Scientist: The target is ketosteroid isomerase: MITSDAISWNAPNDDHPARSASQRSYSAVAKGDLEEWLTVYAEDALLEDPVGPSMFDAEGKGHRGHEGIRAFWNLAIAPIDTFQFEIDDSFANPGSNTCANVGRVKTSFADGSHTTTELIMVYVVNDDGRVASMKAFWEPERTMASFTAAEAAS

The starting minibinder is: MSEMEEAKKLIKEAEKAVKEFIKEKKKANSGSSKDIKKLEKVEKKVNKLLGAILFYLYFERYRFKQAGESLDELNKLFEKYEILFKIFNS

Structure prediction before any mutation:
Amino acid sequence: MITSDAISWNAPNDDHPARSASQRSYSAVAKGDLEEWLTVYAEDALLEDPVGPSMFDAEGKGHRGHEGIRAFWNLAIAPIDTFQFEIDDSFANPGSNTCANVGRVKTSFADGSHTTTELIMVYVVNDDGRVASMKAFWEPERTMASFTAAEAAS
Amino acid sequence: MSEMEEAKKLIKEAEKAVKEFIKEKKKANSGSSKDIKKLEKVEKKVNKLLGAILFYLYFERYRFKQAGESLDELNKLFEKYEILFKIFNS
Repeated sequence: MITSDAISWNAPNDDHPARSASQRSYSAVAKGDLEEWLTVYAEDALLEDPVGPSMFDAEGKGHRGHEGIRAFWNLAIAPIDTFQFEIDDSFANPGSNTCANVGRVKTSFADGSHTTTELIMVYVVNDDGRVASMKAFWEPERTMASFTAAEAAS
Repeated sequence: MSEMEEAKKLIKEAEKAVKEFIKEKKKANSGSSKDIKKLEKVEKKVNKLLGAILFYLYFERYRFKQAGESLDELNKLFEKYEILFKIFNS
């Protein structure tokens, strides 16, 4: 089990390159380290977060390459004050290059408002262990229903 | 304070931050280490404000749709957000 202040891993943790890549991704996001995060992804990677049209991707075609993935960070990750990753299960057939993680991402803003996103995240890696494709399956309306506004201070 | 009022407050803060970003971007063109660090700090502030505005606006859109309420006022705030986003990314 890999556990830090921001990552709660309550799932199988046998060595697998795609599982390791997902853990490096969560770690970089939790640290707020964009340049480290980009190193997780192949130069021509496709990031879909969520899969399909959303507030982050009106056409639902995904974010391609380091340029597109950096733009996604600036839009969707940079505004968030803290991330908590809670992984409940993780599936990685030793003979495959793919890992699926199940759990949730809890986010907070500096003003104390927060959300919870229940999701599945699928990571496909190249032979060098960098992510070629990441698909996150979550429903924006479910995340918005979880939104809790900050309590106003007098 | 309603999430609509919070979004309005953040939009006003973002207007100020985007103006500062434009000013600092011009100063950083000289290449000074001090000016570049200032630009990076202001850029980070703008990103956080625009992102927070976006989340609040989509949350309010969800609530208004659930209640069957008009989106007219909310759409005006989305329009302000889009203008700021375009200026910041120009």

Colleague: Every structure and outcome here is predicted, and none rests on a binding measurement.

Scientist: What does the binder replacement F55L do?

Colleague: Predicted affinity is lower. The binder's Phe55, in helix 2, rests against the target's Met55, Phe56, Phe109 and Met144. Leucine may cover this hydrophobic patch less well, but the mutant cannot be placed reliably.

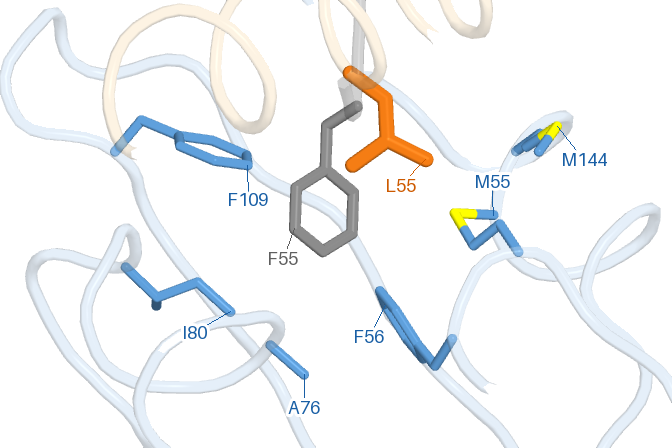
F55L near target Met55, Phe56 and Phe109, with the old side chain gray, the new one orange and target residues blue. Throughout, dashed lines are the polar contacts of just the one model drawn; only those that persist from model to model count as bonds in the text.

Scientist: What about F55Y, Y62V and F85Y together?

Colleague: That mutant is predicted to bind more weakly. Besides Phe55, it alters Tyr62, which meets the target's Glu141, Met144 and Ala145, and Phe85 in helix 3, which grazes target Leu75. Its pose is uncertain, and no single replacement can be blamed.

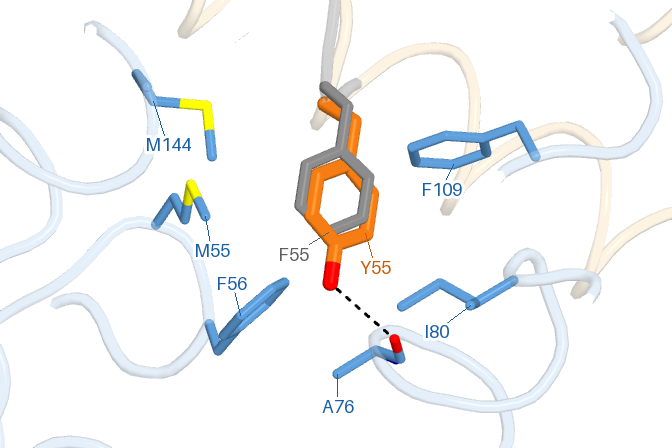
F55Y beside target Met55, Phe56, Phe109 and Met144.

Scientist: And Y58F?

Colleague: It is inferior by the score. The binder's Tyr58 lies against target Met55. Only a hydroxyl is removed, and without a dependable pose the contacts don't explain the loss.

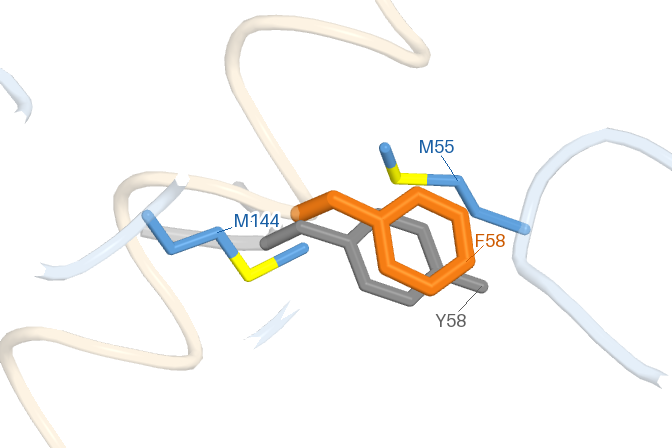
Y58F with target Met55 and Met144.

Scientist: How does F55Q fare?

Colleague: Predicted affinity is far higher, and this becomes the parent sequence. Glutamine keeps the target's Met55, Phe56 and Phe109, gives up Met144, and hydrogen-bonds to the backbone of Leu75 and Ala76. The patch apparently rewards a polar group that reaches that backbone. The binder's Tyr56 and Phe59 also gain contact with target Phe109.

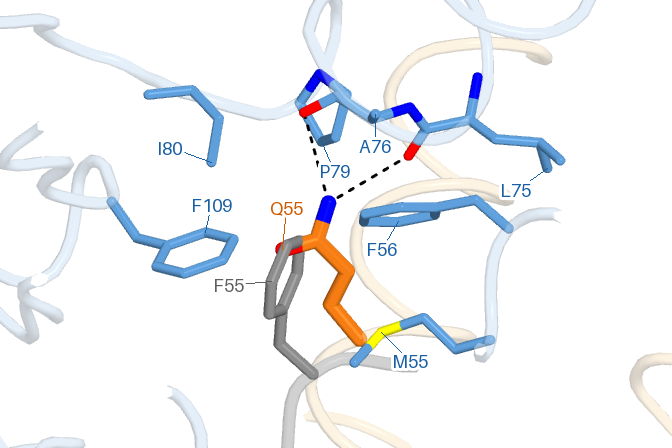
F55Q among target Met55, Phe56, Leu75, Ala76 and Phe109.

Scientist: What happens with M1R and Y56N?

Colleague: The mutant is expected to be a much weaker binder. Tyr56 touches target Phe109 and hydrogen-bonds to Asp111, whereas the shorter asparagine does neither, and the binder's Gln55 and Glu3 lose packing too. Position 1 has no lasting contact either way, so Y56N is the likelier cause.

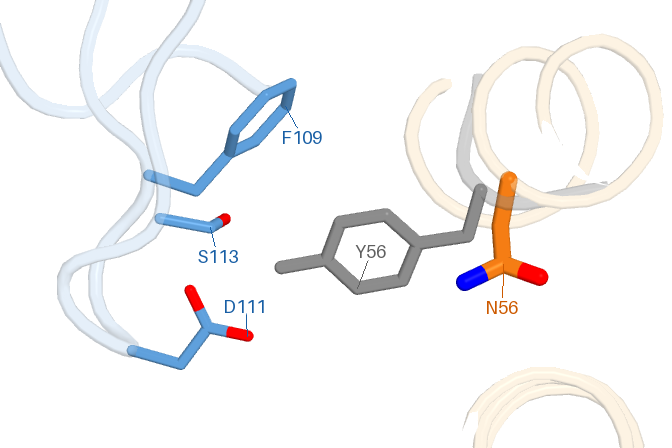
Y56N near target Phe109, Asp111 and Ser113.

Scientist: And E3L with D35E?

Colleague: Predicted affinity is essentially unchanged, so the parent sequence stays. In helix 1, Leu3 keeps Glu3's contact with target Phe147 and removes a negative charge near target Asp111, with no evident net benefit. Binder position 35 stays out of the interface.

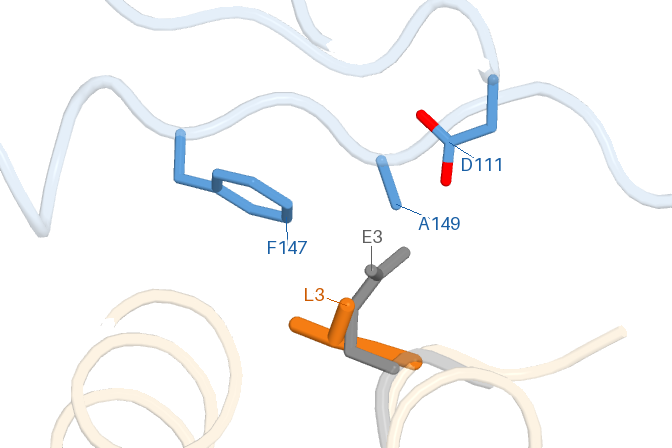
E3L beside target Asp111 and Phe147.

Scientist: What do F59T and F85L give?

Colleague: This mutant is predicted to bind far more weakly. Phe59 nestles among the target's Phe109, Thr115, Met144 and Phe147. The mutant sits differently, with Thr59 touching target Leu75 and bonding to its backbone, and residue 85 moving from target Leu75 to Ala149. Losing the ring at 59 plausibly removes an anchor.

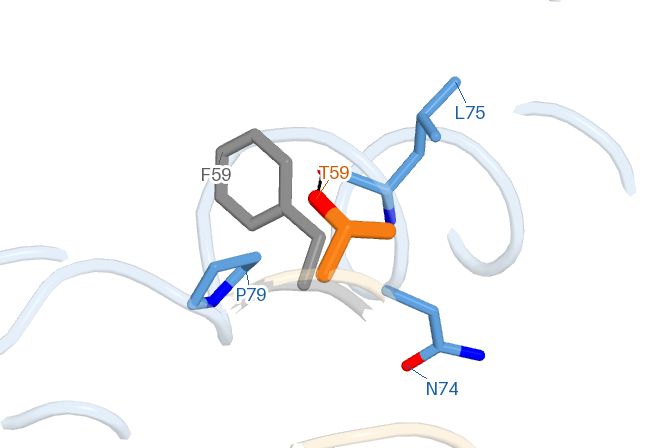
F59T near target Asn74, Leu75 and Pro79, with the old binder laid onto the new pose.

Scientist: How about E24L with Q55Y?

Colleague: It is far inferior by the score. Tyr55 keeps glutamine's packing partners and adds the target's Ala76, Pro79 and Ile80, but of the backbone hydrogen bonds it retains only that to Ala76. Binder position 24 makes no stable contact before or after. The contacts don't readily explain so large a drop.

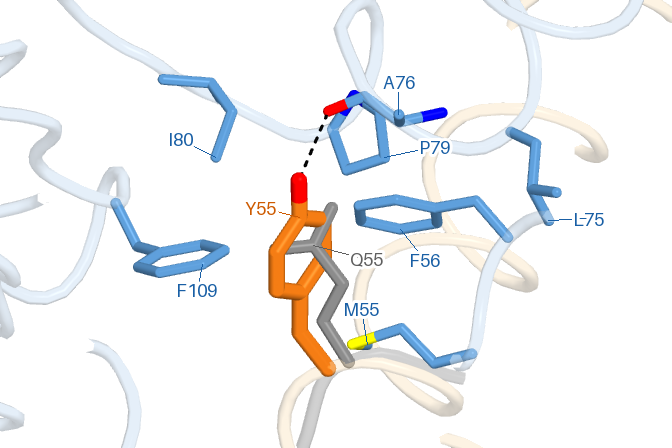
Q55Y among target Met55, Phe56, Ala76, Pro79 and Ile80.

Scientist: And L54N alone?

Colleague: Predicted affinity is much lower. Leu54 only brushes the target's Met55 and Leu75. Asparagine settles against Leu75, while the binder's neighbouring Gln55 loses target Met55. A polar amide probably suits this greasy edge poorly.

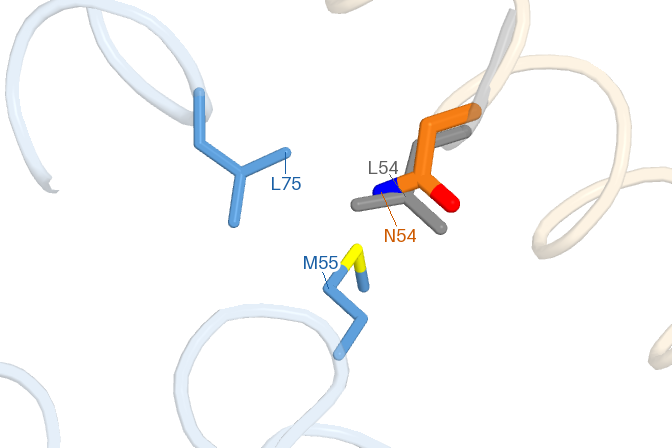
L54N with target Met55 and Leu75.

Scientist: What comes of F59L with F85Y?

Colleague: A much weaker binder is expected. Leu59 holds the target's Met144 and Phe147 but loses Phe109 and Thr115, and the binder's Gln55 and Tyr56 also shed contacts. Residue 85 still skims target Leu75. That suggests leucine cannot stand in for the ring at 59, though the replacements aren't separated.

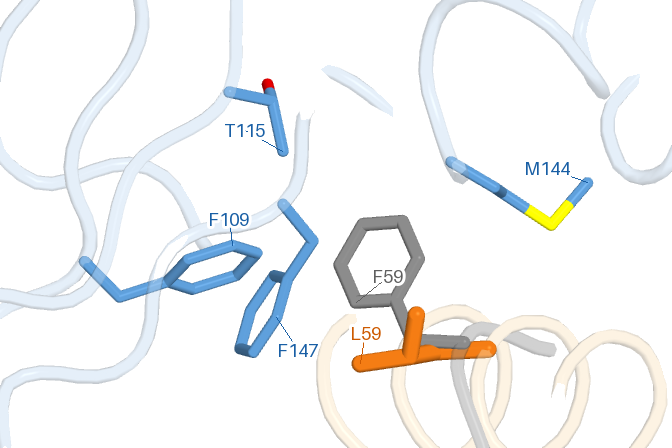
F59L beside target Phe109, Thr115, Met144 and Phe147.

Scientist: What does K48L do?

Colleague: The mutant is predicted to bind much more weakly. Lys48, in helix 2, has only glancing contact with the target's Ala78 and Pro79, and the mutant has no trustworthy pose. Such light contact leaves the size of the effect unexplained.

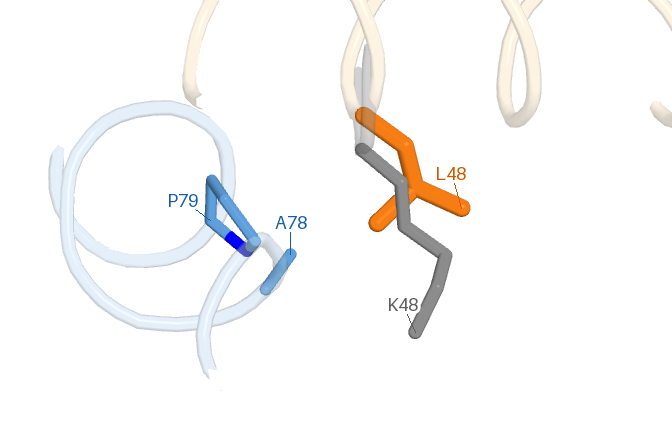
K48L near target Ala78 and Pro79.

Scientist: And S2V with E3R?

Colleague: Predicted affinity is lower. Arg3 keeps contact with target Phe147 and removes the like charge near target Asp111, yet forms no salt bridge. Binder position 2, in a loop, engages nothing consistently in either form. These contacts offer no clear cause.

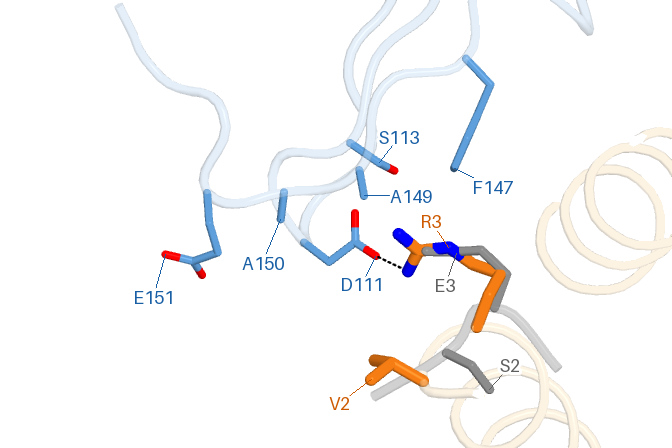
E3R and S2V with target Asp111, Phe147 and Glu151.

Scientist: What about E3L, E6K and F64L together?

Colleague: This mutant is superior by the score and becomes the parent sequence. Glu6 has no steady partner, whereas Lys6, in helix 1, forms a salt bridge with target Asp111. Leu3 keeps target Phe147 without Glu3's charge repulsion, and position 64 remains outside the interface. Since E3L makes little difference alongside D35E, the salt bridge is a plausible explanation, but no mutant isolates it.

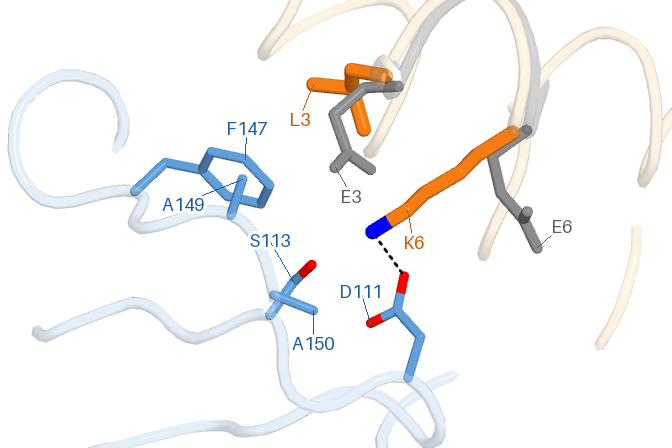
E3L and E6K near target Asp111 and Phe147.

Scientist: How do F59Y, R61E and R63K fare?

Colleague: Predicted affinity is far lower. Tyr59 retains phenylalanine's partners and adds target Met55, while binder positions 61 and 63 have no persistent contact before or after. Burying a hydroxyl may be costly, or the charge reversal at 61 may matter; the contacts don't settle it.

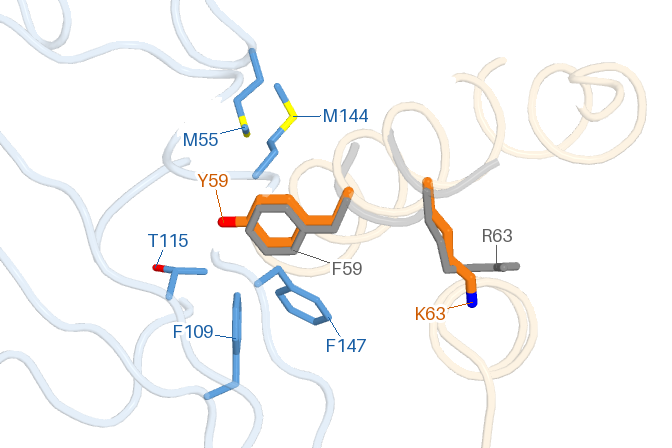
F59Y and R63K with target Met55, Phe109, Met144 and Phe147.

Scientist: And G51Y with Q55Y?

Colleague: That is expected to be a far weaker binder. Gly51 sits lightly against the target's Asn74, Leu75 and Pro79, perhaps leaving no room for a ring, and the mutant also gives up Gln55's backbone-bonding amide. With no reliable pose, crowding is only a guess.

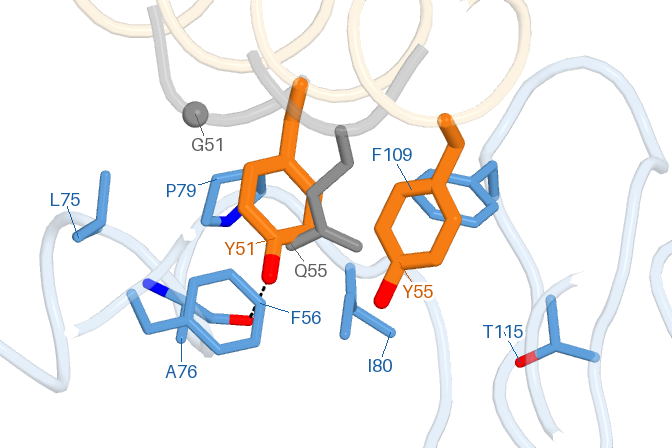
G51Y and Q55Y near target Leu75, Ala76, Pro79 and Phe109.

Scientist: What do Q55W and Y56F give?

Colleague: The mutant is predicted to bind more tightly, and both replacements are kept. Trp55 retains the target's Met55, Phe56 and Phe109 and adds Ile80 and Met144. It loses the backbone hydrogen bond to target Leu75 but keeps the one to Ala76, so the indole seems to combine broad packing with a donor. The binder's Phe56 loses the bond to target Asp111, keeps Phe109 and gains Phe147, while its Leu54 now presses against target Met55 and Phe56. Neither replacement can be credited alone.

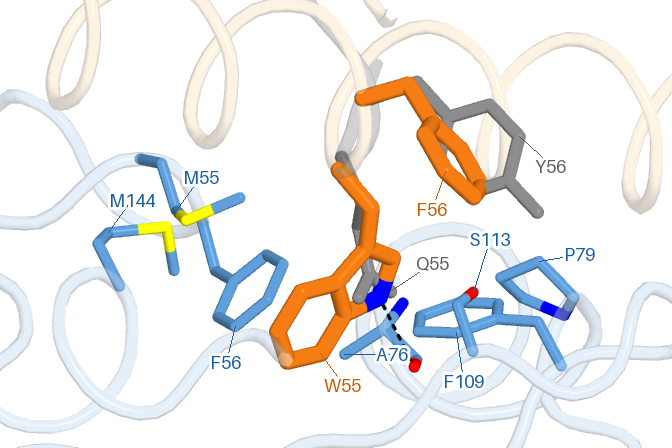
Q55W and Y56F among target Met55, Phe56, Ala76, Phe109 and Met144.

Scientist: Which design is best overall?

Colleague: That one, with predicted affinity far higher than at the start. It carries E3L, E6K, F55W, Y56F and F64L, and its modelled interface is confident. Its sequence is: MSLMEKAKKLIKEAEKAVKEFIKEKKKANSGSSKDIKKLEKVEKKVNKLLGAILWFLYFERYRLKQAGESLDELNKLFEKYEILFKIFNS

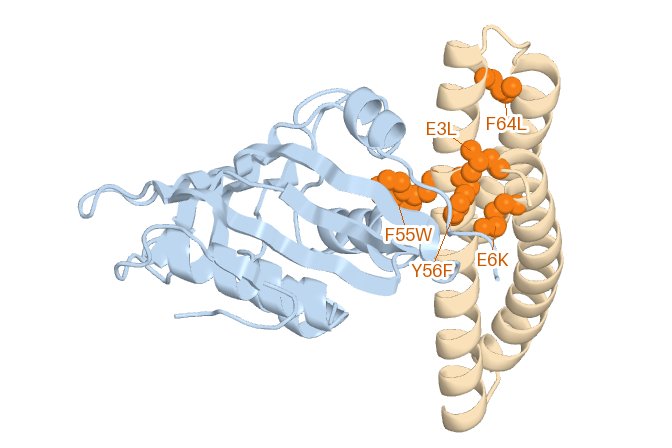
The whole final complex, with the target pale blue, the binder pale orange and side chains that differ from the start as orange spheres.

Scientist: So what does this target want from a binder?

Colleague: The predictions favor a largely hydrophobic face on helix 2, covering the target's Met55, Phe56, Phe109, Met144 and Phe147. Binder position 55 does best with glutamine or tryptophan, which both pack and bond to the backbone at target Ala76. Those features are no guarantee, since every mutant with tyrosine there fares worse, though always alongside other replacements.

Elsewhere on the binder, they favor an aromatic ring at 56, phenylalanine at 59, leucine at 54, tyrosine at 58 and lysine at 48. The best design also keeps Tyr62 against target Met144 and Ala145, and pairs Lys6 with target Asp111 and Leu3 with target Phe147.

They argue against smaller, nonaromatic side chains at 56 or 59, leucine at 48 or 55, a polar amide at 54 and, less certainly, bulk at 51. Additional contacts alone do not ensure higher predicted affinity.